# An antibody Fv against phosphoribosylanthranilate isomerase

Our target was N-(5'-phosphoribosyl)anthranilate isomerase from Eubacteriales, an enzyme of tryptophan biosynthesis.

Here is its sequence: MNGNRFRNGSVQAPKVKICGITSEREIEFINELEINYVGFVFAKSRRQVSVHHAVKLRKALRGDIMAVGVFTEADPSEINKVAEICGIDIIQLHCSGDTGQGQFSLPVWKAVRVKDNKEELIKALDGPYDAFVLDTYVKDKTGGTGVAFNWHLARGLSEERKIVLAGGLTADNVAEAIRIVRPQVVDVSTGVEGTCGKDEKKVKAFLHAARHI

And here is the starting antibody Fv: VH: EVQLQESGPSLVKPSQTLSLTCSVTGDSIIVYFWSWIRKFPGNKLEYMGYISYDGRAYYHPSLKSRISITRDTSKNQYYLQLNSVTTEDTATYYCASAAGYVWGAGTTVTVSS VL: DIVLTQSPATLSVTPGDSVSLSCRASQSVNSALHWYQQKSHESPRLLIKYISRRASGIPSRFSGSGSGTDFTLSINSVETEDFGMYFCQQFSKRLYTFGGGTKLEIK

A model of the two together, with the target as the first chain:
């Protein structure tokens, strides 16, 4: 970081991740904007992409934007294979335990579902992961619910861990979330969707709110 | 609609610093990254560098020792400084969105004594 | 640095001719290649994005093709307003670069 942004005690604007990219149209407007990460979801969801389609999208993505591959429980060798084929830069894991951490060839972001207990959350932020993705726990759901968790549970955690804040973020709430959690990255999906995938106007509003703090 | 307009001197003496301003209207500079590009008299384009929303700048290696790109978010402006200019720096200077979809009108700067 | 080499440097044609302009990259740029037009005393104008997609408002006589390291801009039936400079640009790696340009001029 050669910038003048790092100052002791000041709130820095986090990097921004747009997750669940599925179309060339979305890639094109993302390339025009200052977006730091995009997420390609390989796990079962309404935003799932095939390996073939992800290769296509990755090739059109601006070179300074990092591609995050989102996976659930799967064999680490299969995850590494998909990541290599698609040109993924970071593996994001949604799994229930610590498995095969030394078996990944790329940085790993571990997803943690946040309930209502700070001590459980602190214990879950363990292991040799490059970052932790905090998402809202909803019973019988795997994430992407659009509901925010109590951000005060995560206060102070970014001082010792790299925190990717997810779960229910929108242009209307992200500034408050940033002030409370002080994450290194904010991750948004449904909060910037329109009728046909990600909406450019909503993405711009989200960026403005996240950066005008 | 995003619009960009360059401003600054049209004549700079050798060894001095060239300073240009890009004024951006129609959208906030914190949602895009922004570049400086110049066109030499021989019609060659050079991508000089760009600045991201967080104030970090990235420079062409040939200019790295003498270029600075900065911004002022409250004025919705970003700036070019090029130190120790020579007649080889005579060019038309453009500000542009870094994706290249929107360009300013350009400002011609002559470096001569 | 990714070097983009455009050829020919100058192309002299009569209105109505069809032409092809070449851009070669020193290494793969994947799909991250744009084409720009610049007429005298004007700012560059985006013509073709992502190798083959016309930008908004660009006439159908302009088309792009290629892959990897070899790219072509084609103009079918050149019109008098098409004369000027044409540049390719890559955005595959940070610090984007331009080709040296092709001047399209009246014969």
């Amino acid at each position: 970081m050669n910038g003048n942004r790092f100052r002791n005690g000041s709130v820095q604007a986090p990097k921004v991740k747009i997750c669940g990219i599925t179309s060339e149209r979305e890639i094109e407007f993302i390339n025009e904007l200052e977006i730091n990460y995009v997420g390609f979801v390989f796990a079962k969801s309404r935003r799932q992409v095939s390996v073939h389609h992800a290769v296509k999208l990755r090739k059109a993505l601006r070179g300074d934007i990092m591609a995050v591959g989102v996976f659930t429980e799967a064999d680490p060798s299969e995850i590494n294979k998909v990541a290599e084929i698609c040109g993924i830069d970071i593996i994001q894991l949604h799994c229930s335990g610590d498995t095969g951490q030394g078996q990944f060839s790329l940085p790993v972001w571990k997803a943690v579902r946040v309930k209502d207990n700070k001590e459980e959350l602190i214990k879950a932020l363990d292991g040799p992961y490059d970052a932790f993705v905090l998402d809202t726990y909803v019973k019988d759901k795997t994430g992407g619910t659009g509901v925010a968790f109590n951000w005060h549970l995560a206060r102070g955690l970014s001082e010792e861990r790299k925190i990717v804040l997810a779960g229910g973020l929108t242009a209307d709430n992200v500034a408050e979330a940033i002030r409370i959690v002080r994450p290194q990255v904010v991750d948004v999906s449904t909060g910037v969707e329109g009728t046909c995938g990600k909406d450019e106007k909503k993405v711009k509003a989200f960026l403005h709110a996240a950066r005008h703090i | 609609e995003v619009q960009l307009q360059e401003s600054g001197p049209s004549l700079v003496k050798p060894s001095q610093t060239l300073s240009l301003t890009c004024s951006v209207t129609g959208d906030s500079i914190i949602v895009y990254f922004w570049s400086w590009i110049r066109k030499f008299p021989g019609n060659k384009l050079e991508y000089m560098g760009y600045i991201s929303y967080d104030g970090r700048a990235y420079y062409h290696p040939s200019l790295k020792s003498r270029i600075s790109i900065t911004r002022d978010t409250s004025k919705n402006q970003y700036y070019l400084q090029l130190n120790s200019v020579t007649t080889e720096d005579t060019a038309t200077y453009y500000c542009a969105s870094a994706a290249g979809y929107v360009w300013g009108a350009g400002t011609t700067v002559t470096v001569s004594s | 640095d990714i070097v983009l080499t455009q050829s020919p440097a100058t192309l002299s044609v009569t209105p109505g001719d069809s032409v092809s302009l070449s851009c070669r990259a020193s290494q793969s740029v994947n799909s991250a290649l744009h084409w720009y037009q610049q007429k005298s005393h004007e700012s560059p104008r985006l013509l073709i994005k992502y190798i083959s997609r016309r930008a908004s408002g660009i006439p159908s006589r302009f088309s792009g093709s290629g892959s990897g390291t070899d790219f072509t801009l084609s103009i079918n039936s050149v019109e008098t307003e098409d004369f000027g400079m044409y540049f390719c640009q890559q955005f595959s790696k940070r610090l984007y670069t331009f080709g040296g340009g092709t001047k399209l001029e009246i014969k």

Numbering runs sequentially along each chain. The site on the target combined an acidic stretch (Glu28, Glu32 and Glu34), a helix and loop from Arg58 to Asp64, and the C-terminal region from Lys204 to His212, with Ala13 to Lys15 alongside. All the structures and binding outcomes that follow were computed, and none was measured.

## The starting contacts around the acidic stretch

We begin with heavy-chain Tyr101Asp, and the predicted verdict was a large loss. This CDR-H3 tyrosine had rested against target Glu32, and the variant could not be placed reliably. The replacement removed a ring and probably brought two negative charges together.

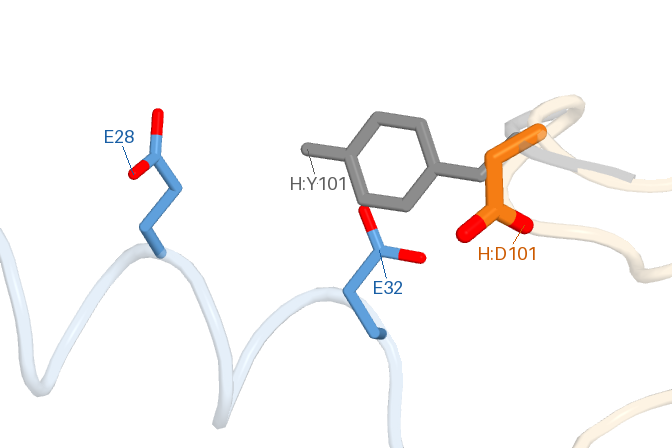
Heavy-chain Tyr101Asp, with the old side chain in gray, the new one in orange, and target Glu28 and Glu32 in blue. Dashes in these pictures mark polar contacts in a single prediction; a bond that most other predictions lack is treated as absent in the text.

Given light-chain Phe91Gln, the binder was expected to bind worse. In CDR-L3, the phenylalanine had lain against target Arg62 and shared a backbone hydrogen bond with Gly63. No dependable pose emerged, but aromatic rings pair well with arginine's flat, charged end, and glutamine was presumably a poor substitute.

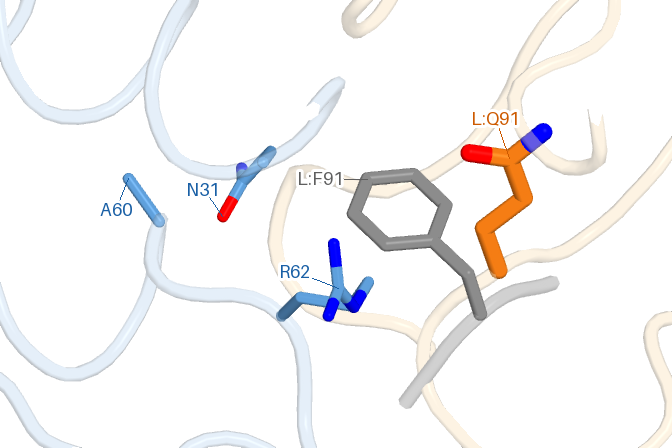
Light-chain Phe91Gln beside target Asn31, Ala60 and Arg62.

Incorporating heavy-chain Tyr32Leu sharply reduced predicted affinity. This CDR-H1 tyrosine had linked two parts of the target, touching Glu32 and Leu33 while hydrogen-bonding to Lys204. The variant's pose was uncertain, but leucine, shorter and without a hydroxyl, could hardly have done both jobs.

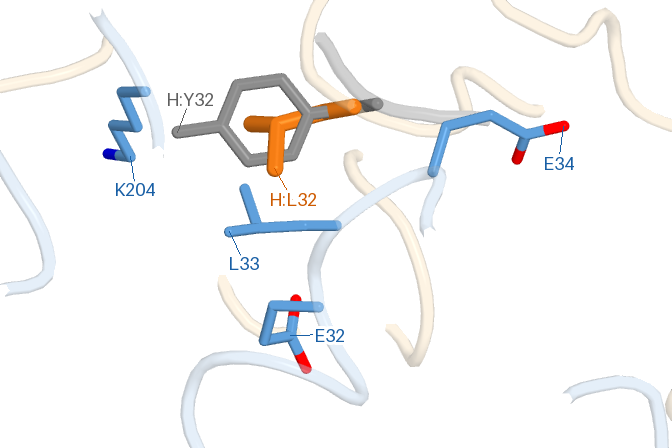
Heavy-chain Tyr32Leu among target Glu32, Leu33, Glu34 and Lys204.

Next came heavy-chain Val31Tyr + Phe33Trp; relative to the best design so far, modelled binding deteriorated badly. In CDR-H1, Val31 had nestled against target Leu207 and His208 and bonded backbone to backbone with Glu34, while Phe33 had contacted target Glu34 and Arg62. Larger side chains may have crowded the site, but with a double change and no trustworthy pose, we cannot blame either alone.

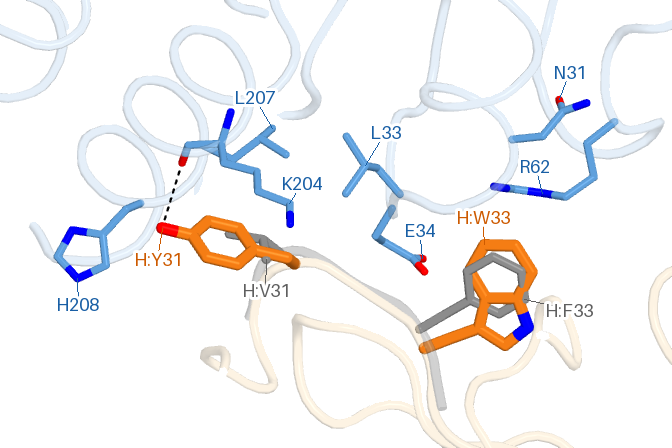
Heavy-chain Val31Tyr + Phe33Trp with target Glu34, Arg62, Leu207 and His208.

The heavy-chain Val31Asp form was predicted to grip the target far less tightly. It gave no convincing complex, though burying a charge against target Leu207 would plausibly have been costly.

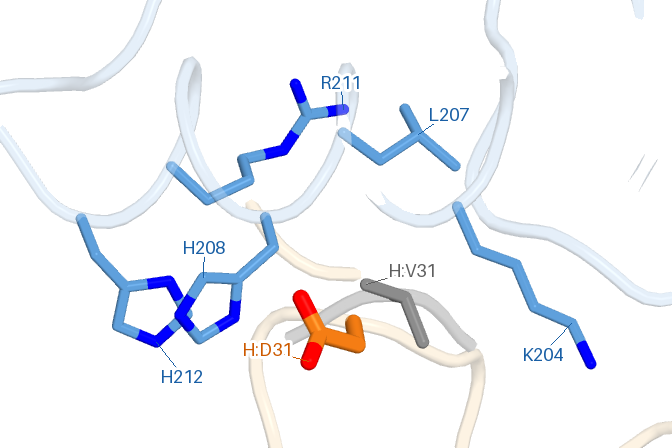
Heavy-chain Val31Asp near target Lys204, Leu207 and His208.

For heavy-chain Tyr53Lys, computed binding was much lower. The CDR-H2 ring had leaned on target Glu34 and Arg211 and hydrogen-bonded to the backbone of Pro14. The new pose was unreliable, but lysine offered no ring and may also have been repelled by target Arg211. The starting design was still the best so far.

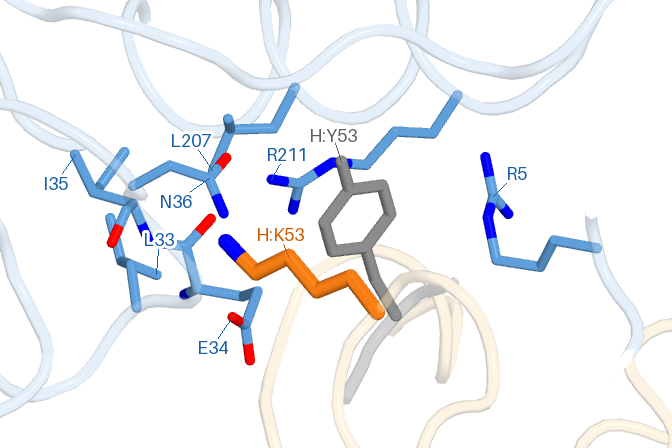
Heavy-chain Tyr53Lys, laid onto the earlier design's pose, with target Glu34, Asn36 and Arg211.

## Around target Arg211, Gly63 and Glu28

For heavy-chain Ile30Val + light-chain Ser92Tyr, the computed verdict was a gain. In CDR-H1, valine kept isoleucine's contacts with target His208, Arg211 and His212. In CDR-L3, serine had only grazed target Gly63, whereas tyrosine lay against it and made a backbone hydrogen bond to it.

Elsewhere, heavy-chain Ser52 gained a bond to target Glu34 and packing around target Lys204 increased, while light-chain Phe91 and Tyr96 lost bonds to target Gly63 and Asp64, respectively. Neither replacement was tried alone, so they shared the credit, and both were carried forward.

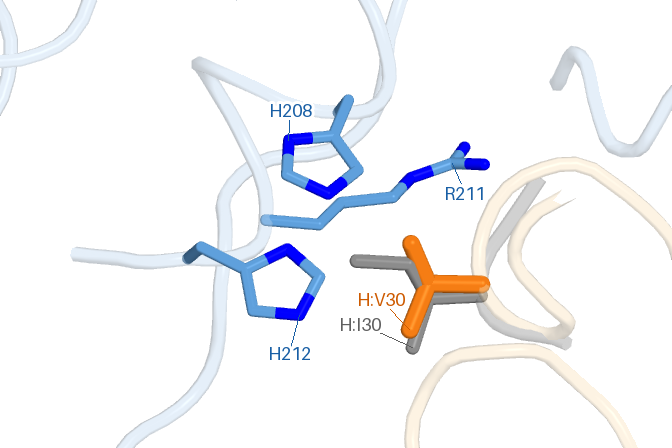
Heavy-chain Ile30Val against target His208, Arg211 and His212.

With heavy-chain Tyr53Trp + light-chain Tyr92Thr, the binder was expected to bind worse than this new best design. Tryptophan still touched target Glu34 and Arg211 and reached Ala13, but the position lost a backbone hydrogen bond to Glu34. Threonine kept the backbone bond to target Gly63 without the packing. Either loss could have mattered.

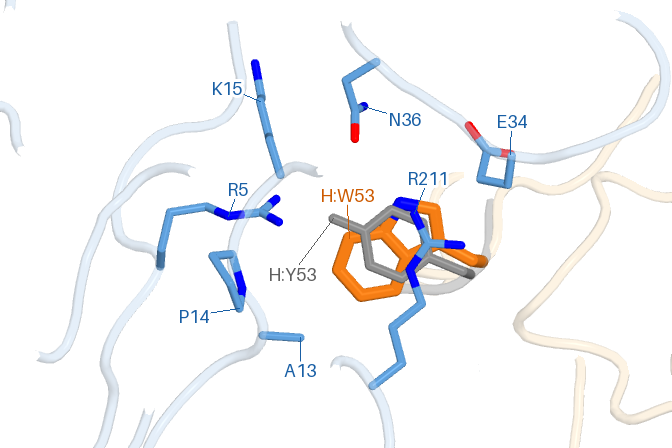
Heavy-chain Tyr53Trp with target Ala13, Glu34 and Arg211.

Incorporating heavy-chain Tyr53Gln greatly reduced predicted affinity. The tyrosine's contacts with target Glu34 and Arg211 gave way to an unresolved pose. Since neutral glutamine fared badly just as lysine had, the missing ring seemed a better common explanation than charge.

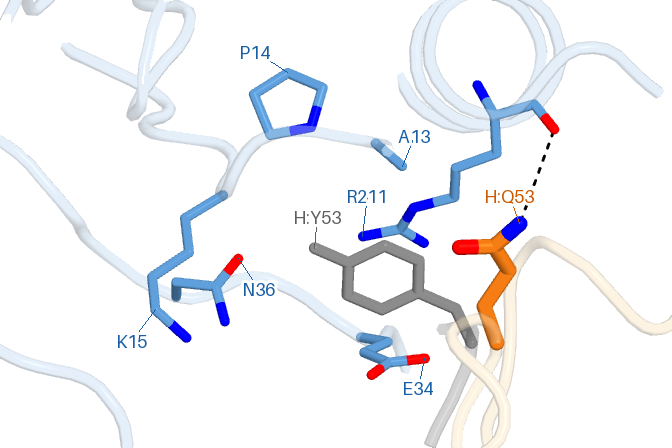
Heavy-chain Tyr53Gln with target Pro14, Glu34 and Arg211.

Then came light-chain Arg53Lys; against the best design so far, modelled binding was essentially unchanged. Lysine preserved this CDR-L2 position's salt bridge to target Glu28 and added some packing, suggesting that either positive side chain would serve. Arginine stayed.

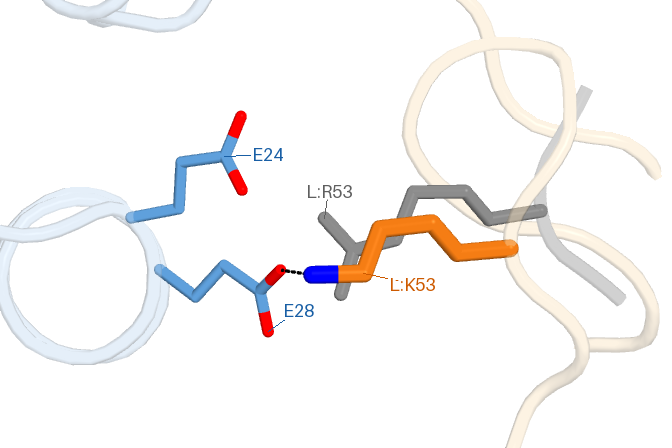
Light-chain Arg53Lys facing target Glu24 and Glu28.

The heavy-chain Ser52Gly + light-chain Arg53Gln form was predicted to hold the target less tightly. Glycine gave up the CDR-H2 serine's hydrogen bond to target Glu34, and glutamine turned the salt bridge with target Glu28 into a plain hydrogen bond. Both plausibly loosened the hold on the acidic stretch, in unknown proportions.

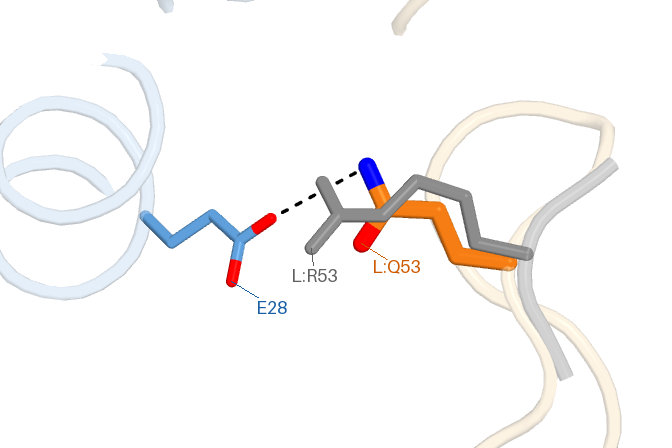
Light-chain Arg53Gln facing target Glu28.

## The target's Lys59 region and the neighboring heavy-chain loops

For light-chain Ala32Asn, computed binding was higher. This CDR-L1 alanine had scarcely reached target Lys59, but asparagine hydrogen-bonded to the target backbone at Lys59, Ala60, Leu61 and Gly63. Where a helix ends, backbone groups are left without helical partners, which probably suited a small amide. Light-chain Phe91 also settled against target Arg62, and light-chain Tyr92 gained a backbone bond to target Asp64. The replacement was carried forward.

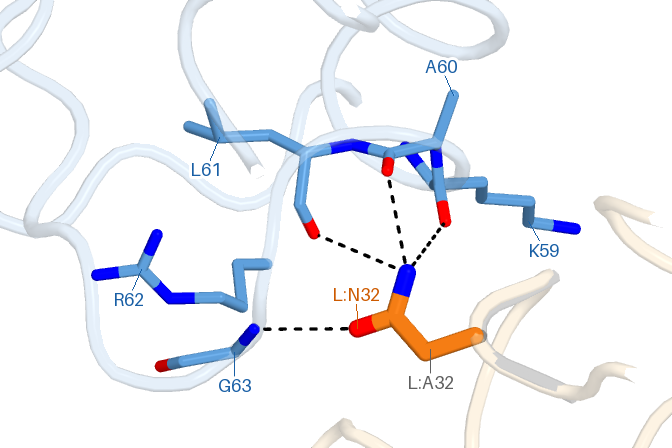
Light-chain Ala32Asn beside the target segment from Lys59 to Gly63.

On heavy-chain Asp54Ile, the predicted verdict was a large loss. The CDR-H2 aspartate had only brushed target Asn4, and isoleucine only brushed target Gln12. Heavy-chain Val31 lost contact with target Lys204, but a potentially repulsive pairing of heavy-chain Arg56 with target Arg5 also disappeared. The contacts did not explain so large a drop.

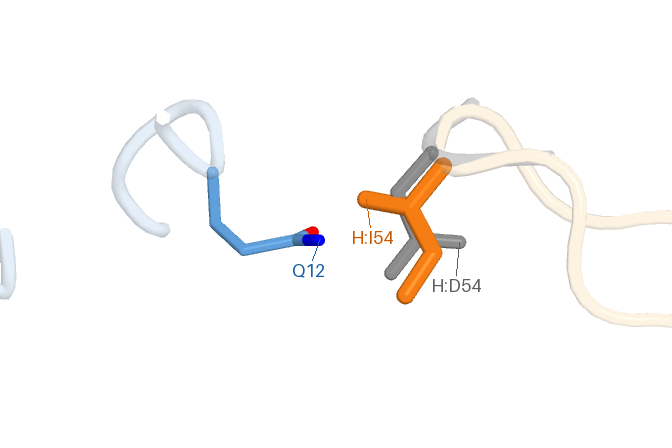
Heavy-chain Asp54Ile near target Gln12.

Given light-chain Tyr92Arg, the binder was expected to bind about as well as before. Arginine kept the packing and backbone bond at target Gly63, although it lost the bond to Asp64 and approached the like-charged Arg58. Light-chain Asn32 also lost its bond to target Gly63. A ring was apparently not essential here, but tyrosine stayed.

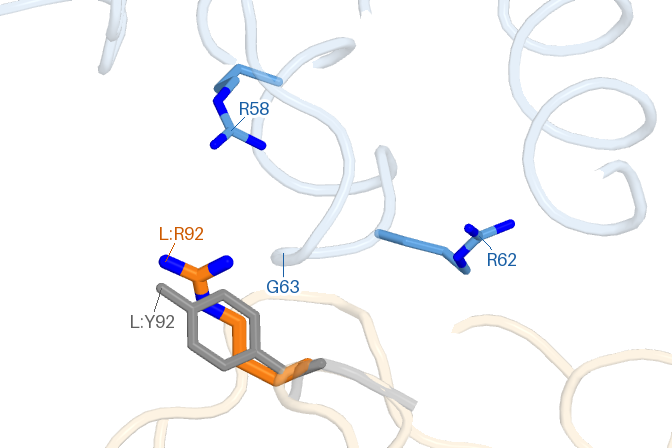
Light-chain Tyr92Arg with target Arg58, Arg62 and Gly63.

Incorporating heavy-chain Ser28Asp + light-chain Tyr50Arg reduced predicted affinity. In CDR-H1, aspartate turned a glancing contact with target His208 into hydrogen bonds with His208 and His212. In CDR-L2, tyrosine had covered target Glu28 and Ala60 and hydrogen-bonded to Asn31, while arginine engaged only Ala60. Light-chain Asn30 and Ser31 also lost contacts with target Lys59. These losses may have outweighed the new bonds.

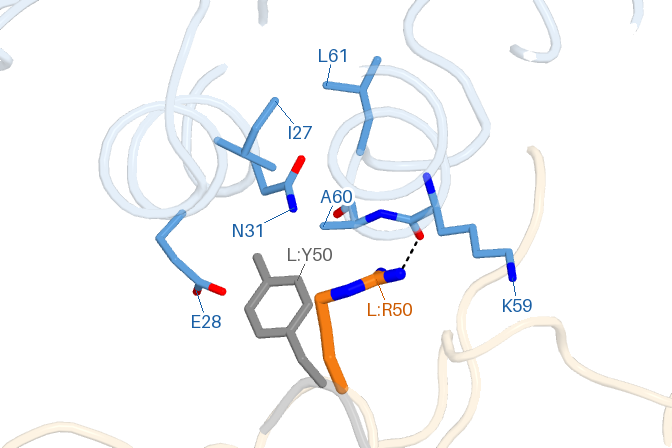
Light-chain Tyr50Arg among target Glu28, Asn31, Lys59 and Ala60.

We turn to heavy-chain Arg56Asn + light-chain Tyr50Arg; relative to the best design so far, modelled binding deteriorated. Asparagine removed the CDR-H2 charge near target Arg5, and this time the new arginine formed a salt bridge with target Glu28. Yet the bond to target Asn31 was again missing, and contacts with target Lys59 again thinned. That cast suspicion on the shared Tyr50Arg, although it was never tried alone.

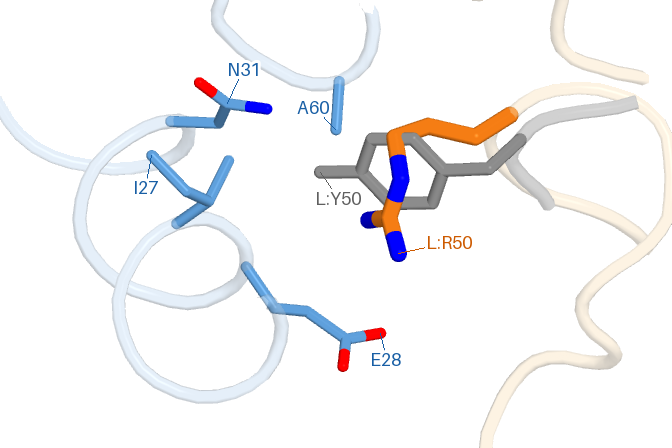
Light-chain Tyr50Arg with target Ile27, Glu28, Asn31 and Ala60.

The heavy-chain Phe33Gly + light-chain Ser31Thr form was predicted to grip the target more tightly. Glycine surrendered the ring's contacts with target Glu34 and Arg62, but its backbone hydrogen-bonded to Glu34. Heavy-chain Tyr50 also gained a bond to that glutamate, perhaps because removing the ring made room.

In CDR-L1, threonine kept serine's backbone bond to target Lys59 and added packing and a side-chain bond to the same backbone. Elsewhere, light-chain Arg94 gained a bond to target Asp64, and heavy-chain Tyr53 lost one to target Pro14. The replacements' effects could not be separated, and both were kept.

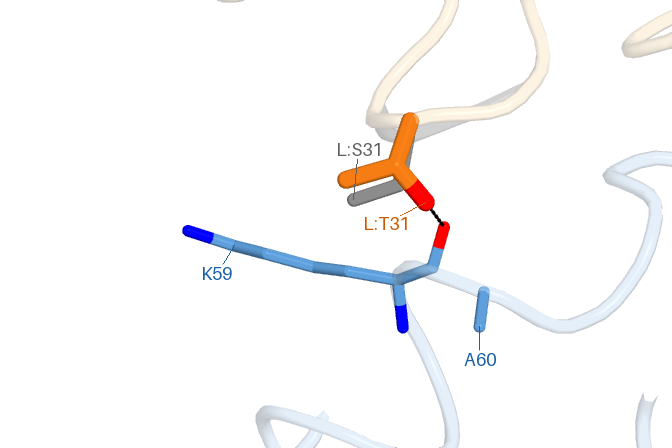
Light-chain Ser31Thr beside target Lys59 and Ala60.

## The interface as a whole

The best design overall carried heavy-chain Ile30Val + Phe33Gly and light-chain Ser31Thr + Ala32Asn + Ser92Tyr. It was predicted to bind far better than the start, with a confidently modelled interface.

Here is its sequence: VH: EVQLQESGPSLVKPSQTLSLTCSVTGDSIVVYGWSWIRKFPGNKLEYMGYISYDGRAYYHPSLKSRISITRDTSKNQYYLQLNSVTTEDTATYYCASAAGYVWGAGTTVTVSS VL: DIVLTQSPATLSVTPGDSVSLSCRASQSVNTNLHWYQQKSHESPRLLIKYISRRASGIPSRFSGSGSGTDFTLSINSVETEDFGMYFCQQFYKRLYTFGGGTKLEIK

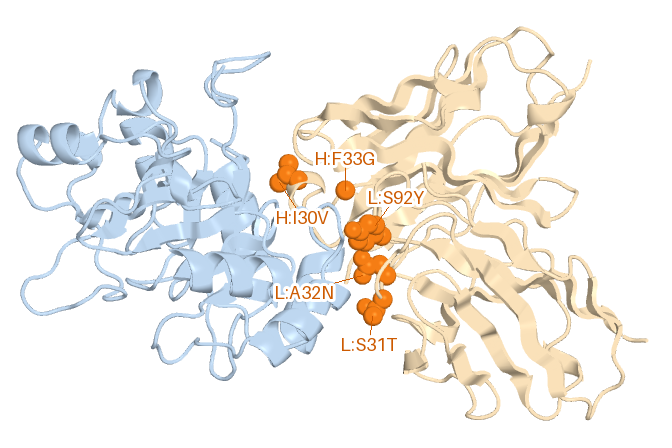
The final complex, with the target in pale blue, the binder in pale orange, and side chains that differ from the start as orange spheres.

So what did this target want? On the heavy chain, the predictions favored tyrosines at 32, 53 and 101 against the target's Glu32 to Glu34 stretch, and compact valines at 30 and 31 against its C-terminal region. They favored hydrogen-bond partners around target Glu34, and heavy-chain Asp27 kept its salt bridge with target Lys204.

On the light chain, they favored small polar side chains that reach the target backbone around Lys59, most clearly Asn32 and possibly Thr31. They also favored Phe91 against target Arg62, a positive charge at 53 facing target Glu28, enough side chain at 92 to cover target Gly63, and probably tyrosine at 50.

The predictions argued against trading the rings at heavy-chain 32, 53 and 101 or light-chain 91 for the nonaromatic residues tried, and against aspartate at heavy-chain 31, isoleucine at heavy-chain 54, or enlarging heavy-chain 31 and 33 together.